# Mutating a nanobody against salmolysin

The target was the bacterial protein salmolysin: MLNEKFDRYSFILDQTAKKVKQFAQSSFAEQGFDVTVDQWSVLKTLYETDELSQKELARRCGKDQPTLTRIVDLLLKKGLAERVVSESDRRTLYLHLTPVGKQKVESLSPIVTQIRMKAWEQLTEEDFAHFTRILSKIYNNLNV

The starting nanobody, numbered sequentially rather than by an antibody scheme: EVQLVESGGGLVQAGGSLRLSCVASGITDFNRVFAWYRQPPGNERDWVATIGPRLTAYADSVKGRFTVSRDNAKNTLYLQMNSLEPEDTATYYCWDNQDEIWGQGTLVTVSS

Co-folded model of the target and the binder:
């Protein structure tokens, strides 16, 4: 007999992650943001790192290449990001934020932080330590 | 055409207060994100505060001293600046996040 409690654990993990994303997306819309949660994660990742290839950006954001390409194309169209040729590897196109893209991340990040913190209300530092330990163990048990 | 016009700048003594205004025209939906930035003489523009329809945020350097607000009926943003310090001397700009438009700026000079 399979252990049915692990089906419940997997369900809770999946539904909780989905609800956090749905809340963030609804909150972005309520605040009049012109970027989605997925587009935001790409912008924020580029803001935190000077330059990234599209392959590395996809890996860091946890997105497949076609999904990342669609987001990048939109950011390019909006003038928030641009492609540059690597000086060290001219076969690689790197991405970085434009000055407007940096301004958007800088001005929106404090609001996004407030939105994201809603899910963590009334949790203790001990709760965060357990959360991090458990999720890291689950993550490291798997190869994908 | 979307335009942002700042006003209310001037010379003030340290410890004083000023209220800046940013009037937005050509906007069909004021229910969006705006921000205040400032550019000290000879420096880059620095983020000061962000105001959305329901949430606000402030740079650490101004938190507790500055307050952003909005009057949707007048399409106007405000930046109330209290306990001003000489380091607050800058040209202050409002910025429309959605259309990515700057105002012309208003100069604030804080003397010691």
């Amino acid at each position: 007999m399979l252990n049915e409690k692990f089906d419940r654990y997997s369900f809770i993990l999946d539904q909780t992650a989905k609800k956090v994303k749905q809340f963030a997306q609804s909150s972005f819309a309520e605040q009049g943001f012109d970027v989605t949660v997925d587009q935001w994660s790409v912008l924020k990742t580029l803001y935190e790192t000077d330059e990234l290839s599209q392959k590395e950006l996809a890996r860091r954001c946890g997105k497949d290449q076609p999904t990342l390409t669609r987001i990048v194309d939109l950011l390019l169209k909006k003038g928030l990001a641009e492609r540059v040729v690597s000086e060290s590897d001219r076969r690689t196109l790197y991405l970085h934020l434009t000055p407007v893209g940096k301004q958007k991340v800088e001005s929106l990040s404090p609001i996004v932080t407030q939105i994201r913190m809603k899910a963590w209300e009334q949790l203790t530092e001990e709760d965060f330590a357990h959360f991090t330990r458990i999720l890291s163990k689950i993550y490291n048990n798997l190869n994908v | 055409e979307v335009q942002l016009v700042e006003s209310g700048g001037g010379l003030v003594q340290a410890g004083g207060s000023l209220r800046l205004s940013c009037v937005a025209s050509g906007i069909t939906d004021f229910n969006r994100v705006f921000a205040w930035y400032r550019q000290p003489p000879g420096n880059e523009r620095d983020w000061v505060a962000t105001i959305g329809p329901r949430l606000t945020a402030y740079a650490d350097s101004v938190k507790g001293r500055f307050t952003v607000s909005r009057d949707n009926a007048k399409n106007t943003l405000y930046l109330q600046m209290n306990s001003l310090e000489p380091e607050d001397t800058a040209t202050y700009y409002c910025w429309d996040n959605q259309d990515e438009i700057w105002g012309q700026g208003t100069l604030v000079t804080v003397s010691s």

All structures and binding effects here were predicted from computer-modelled interfaces, not measured.

1. Thr50Asn/Leu55Val, both in CDR2, ranked far worse than the starting design, the first template. Thr50 had hydrogen-bonded to the backbone of target Ser107 and touched Ile111, while Leu55 lay against target Gln31, Ile111 and Ile115. The mutant could not be placed reliably. Valine may be too short for those isoleucines, or asparagine too polar, but the effects could not be separated.

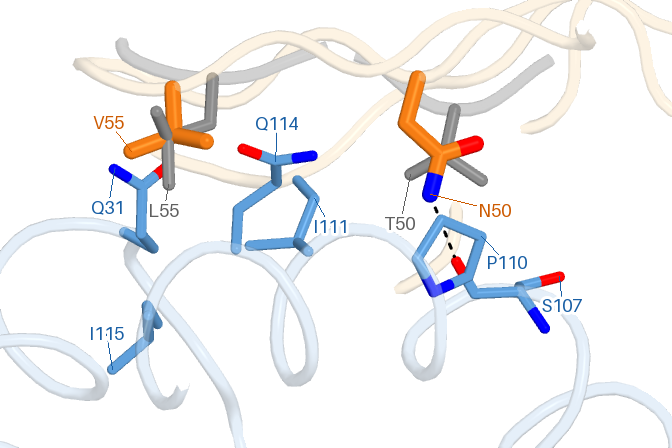
Thr50Asn/Leu55Val near target Gln31, Ser107, Ile111 and Ile115, with old side chains gray, new ones orange and target residues blue. Throughout, dashed lines are the polar contacts of just the one model drawn; the text goes by what most predictions agree on, which may be fewer bonds.

2. Gly52Lys, also in CDR2, made predicted binding far weaker. The glycine had only grazed target Gln31, and with lysine no convincing complex emerged. A long, charged side chain probably had too little room there.

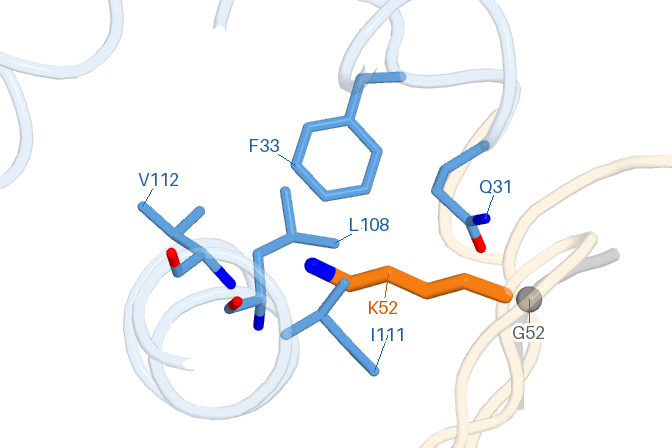
Gly52Lys laid onto the template's pose, near target Gln31, Phe33, Leu108 and Ile111.

3. Arg54Lys/Gln98Arg had higher predicted affinity and became the template. In CDR2, Lys54 kept the arginine's salt bridge to target Glu30 and its backbone hydrogen bond to Gln31. In CDR3, Gln98 had hardly reached the target, whereas Arg98 hydrogen-bonded to the backbone of target Gly32 and rested against Asp34. A long, positive side chain suits that acidic loop and seems the likelier source of the gain, though neither mutation was tested alone.

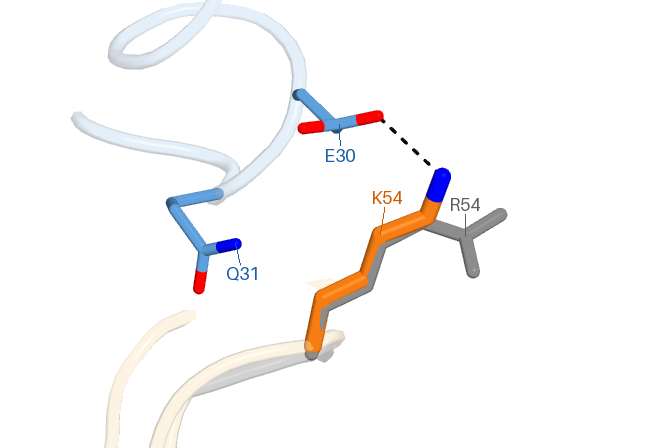
Arg54Lys beside target Glu30 and Gln31.

4. Val33Lys, in CDR1, ranked far worse. Valine had nestled against target Phe33 and Leu108, and the lysine mutant found no dependable binding position. This hydrophobic patch presumably could not accommodate a long side chain ending in a charge.

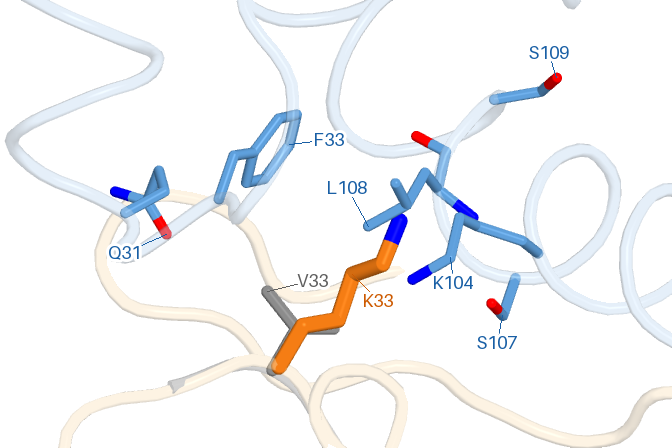
Val33Lys laid onto the template's pose, near target Phe33, Lys104 and Leu108.

5. Asn31Tyr, in CDR1, left predicted affinity about the same. Asparagine had only brushed target Glu30 and Gly32; tyrosine lay against both and hydrogen-bonded to the Glu30 backbone. The added contacts did not explain the flat result, and the template kept Asn31.

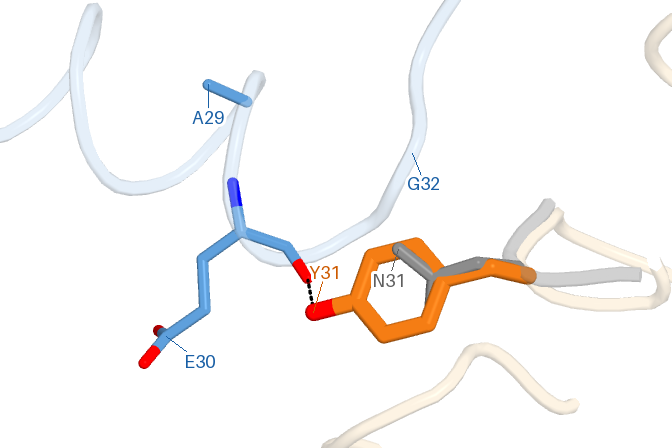
Asn31Tyr near target Ala29, Glu30 and Gly32.

6. With Gly52Tyr, predicted binding was far weaker. Glycine's light touch on target Gln31 gave way to a complex too uncertain to interpret. Since an uncharged ring fared as badly as lysine, bulk looked like the shared problem.

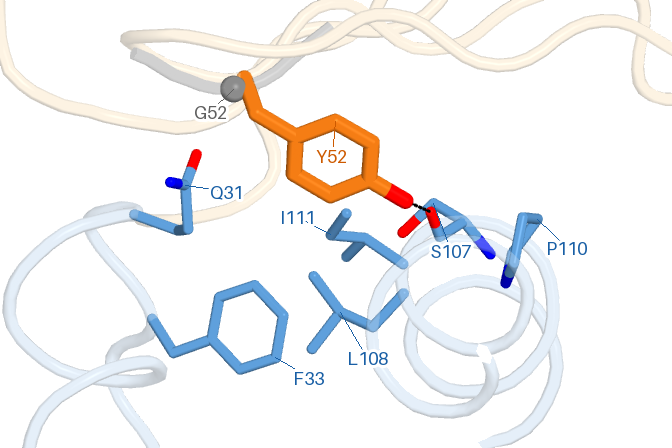
Gly52Tyr near target Gln31, Phe33, Leu108 and Ile111.

7. Asn97Asp/Arg98His, in CDR3, ranked worse. Asn97 had hydrogen-bonded to target Lys104 and Ser107. Aspartate made a salt bridge with Lys104, but lost the Ser107 bond and brought a negative charge near target Asp34. His98 scarcely reached Asp34 and lacked arginine's bond to target Gly32, while binder Glu100 lost its own salt bridge to Lys104. Making the loop more negative beside Asp34 may have hurt, though either mutation could have been responsible.

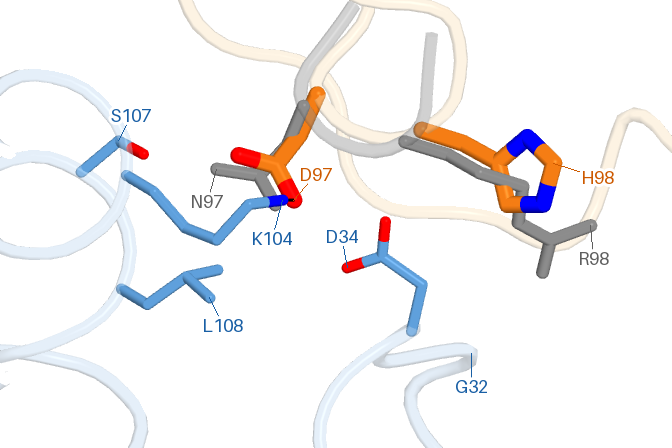
Asn97Asp/Arg98His near target Gly32, Asp34, Lys104 and Ser107.

8. Predicted affinity was lower for Thr50Val/Thr56Leu, in CDR2. Valine still touched target Ile111 but had no hydroxyl to bond with the Ser107 backbone. Thr56 had made a backbone hydrogen bond to target Gln114, whereas Leu56 held no consistent contact. The nanobody also shifted, parting its Val33 from target Leu108 and its Leu55 from Ile111. One or both threonines may have helped hold it in register.

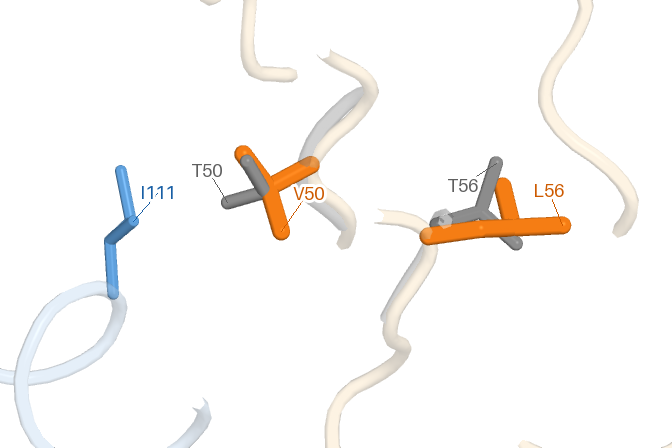
Thr50Val/Thr56Leu near target Ile111, with the old binder laid onto the new pose.

9. Gly52Tyr/Pro53Ser ranked far worse. In the template, CDR2's Pro53 leaned on target Gln31 and Gly52 just skimmed it; the mutant had no trustworthy placement. Tyrosine had done the same alone, so serine did not rescue it, and serine's own effect remained unknown.

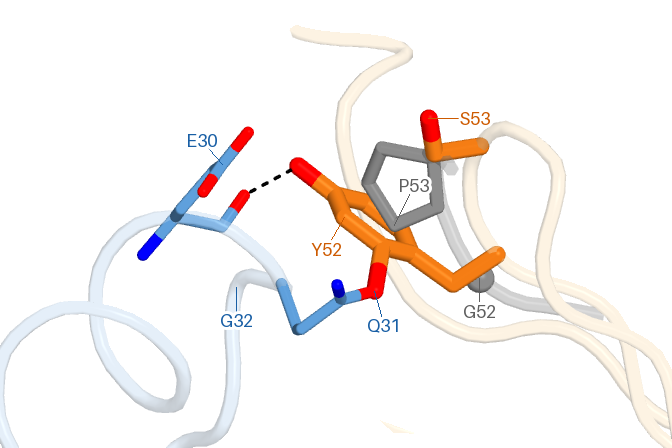
Gly52Tyr/Pro53Ser near target Glu30, Gln31 and Gly32.

10. Asn31Lys/Ala57Phe gave far weaker predicted binding. Asn31 had sat at the fringe, by target Glu30 and Gly32, while Ala57 in CDR2 lay against target Pro110. No credible arrangement was found for the mutant. Because position 31 had tolerated tyrosine, crowding of the target helix by Phe57 was a plausible cause, although the lysine could not be ruled out.

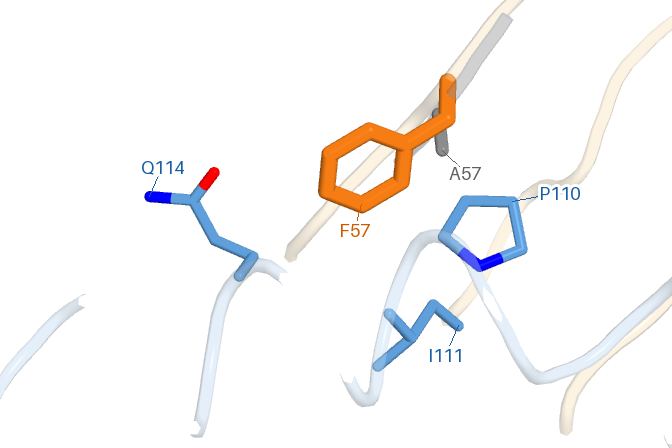
Ala57Phe near target Pro110, Ile111 and Gln114.

11. Val33Pro ranked better and was carried forward. Proline kept valine's contacts with target Phe33 and Leu108 and added Gly32. Elsewhere, framework Trp47 settled against target Ser107, and Leu55 against Ile115. Unlike lysine, proline is compact and nonpolar, which probably suited this patch, and its ring may also have steadied CDR1.

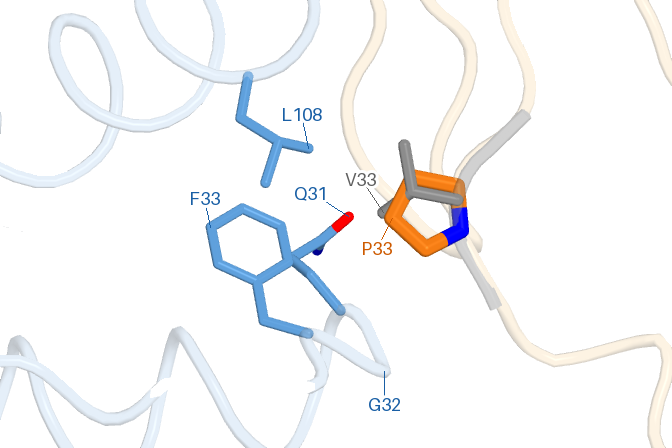
Val33Pro beside target Gly32, Phe33 and Leu108.

12. Asp99Thr, in CDR3, made little difference to predicted binding and was not kept. Neither residue had a lasting contact with the target, which likely explained the indifference, although neighboring Arg98 slipped away from target Asp34.

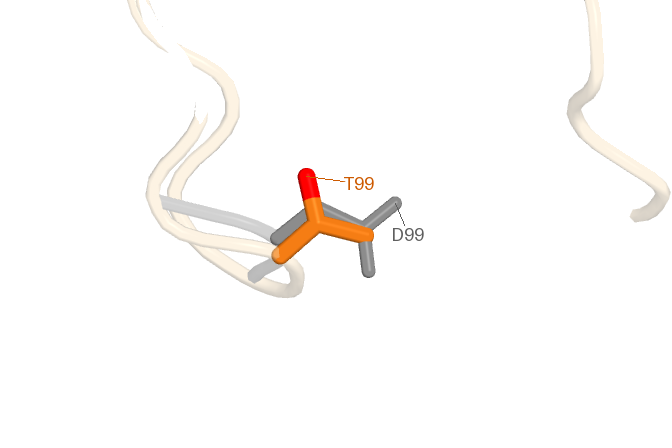
Asp99Thr, with no target residue close enough to be drawn.

13. Predicted affinity was far lower with Ala57Pro/Asn97Gln. Pro57 extended alanine's contact with target Pro110 to Ile111 and Gln114. Gln97 hydrogen-bonded to target Asp34 but gave up asparagine's side-chain bonds to Lys104 and Ser107. In the framework, Tyr37 lost its bond to target Glu106 while gaining other contacts, and Trp47 left Glu106 and Ser107. Proline may have altered how the nanobody sat on the helix, but neither mutation was isolated.

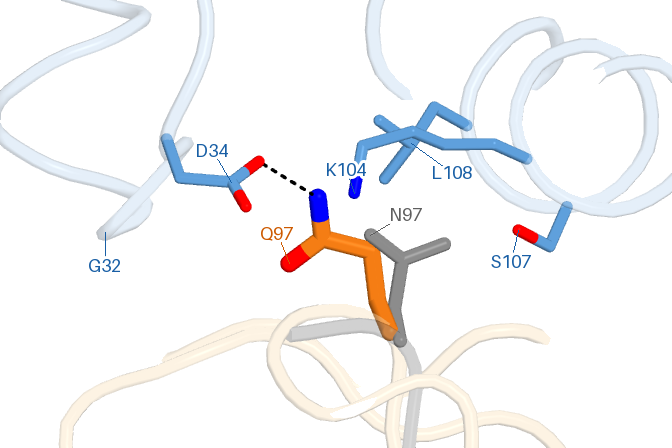
Asn97Gln near target Asp34, Lys104, Ser107 and Leu108.

14. Gly52Ala/Glu100Gly strengthened predicted binding and became the template. Alanine's methyl group rested on target Gln31, apparently filling a space too small for lysine or tyrosine. In CDR3, Glu100 had touched target Val100 and formed a salt bridge with Lys104, but it also lay near the like-charged Asp34. Glycine dropped both charge interactions and only grazed Val100. A snugger fit, relief from repulsion, or both could have outweighed the lost salt bridge.

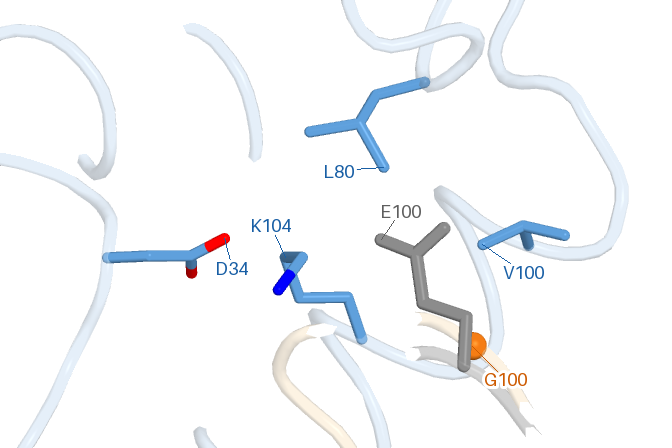
Glu100Gly near target Asp34, Val100 and Lys104.

15. Asn97Pro ranked about level with the template, which stayed as it was. Proline lost the side-chain hydrogen bonds to target Lys104 and Ser107, but kept the backbone bond to Lys104 and lay against Lys104 and Leu108. Nonpolar contact may have made up the difference, suggesting that asparagine's side-chain bonds were not essential.

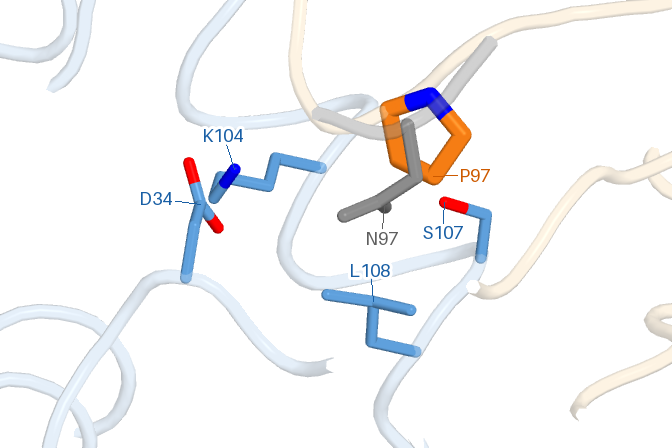
Asn97Pro near target Lys104, Ser107 and Leu108.

The best design overall was mutant 14, which carried Val33Pro/Gly52Ala/Arg54Lys/Gln98Arg/Glu100Gly. It ranked far better than the start, and its interface was predicted with confidence.

Its sequence: EVQLVESGGGLVQAGGSLRLSCVASGITDFNRPFAWYRQPPGNERDWVATIAPKLTAYADSVKGRFTVSRDNAKNTLYLQMNSLEPEDTATYYCWDNRDGIWGQGTLVTVSS

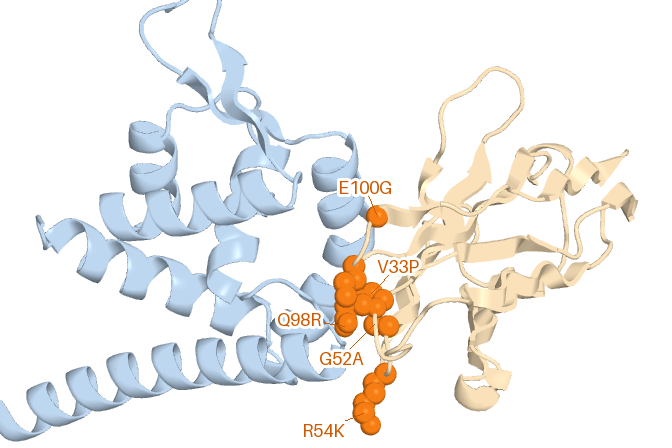
The whole final complex, with the target pale blue, the binder pale orange and side chains that differ from the start as orange spheres.

For this target, the predictions favor a binder that fits closely against both the Glu30 to Asp34 segment and the helical stretch from Gln103 to Ile115. They prefer a compact, nonpolar residue at binder position 33, with proline the best tried, against target Phe33 and Leu108. Position 52 should stay small beside target Gln31; the best design had alanine. Positive side chains appear to suit the acidic residues, with Lys54 by target Glu30 and Arg98 by Asp34. Binder position 100 did not need its salt bridge, and asparagine or proline served at 97, against target Lys104 and Leu108.

The predictions also favor keeping binder Thr50 for its bond to target Ser107, Leu55 on the isoleucines, Thr56 by Gln114 and a small Ala57 against Pro110, although these were only changed in pairs. Binder Tyr37, Trp47, Trp95 and Trp102 supplied aromatic contacts along the helix but were never mutated, while Asn31Tyr and Asp99Thr mattered little. The things to avoid are bulk at binder position 52, lysine at 33 and, more tentatively, larger residues at 57 or negative charge near target Asp34.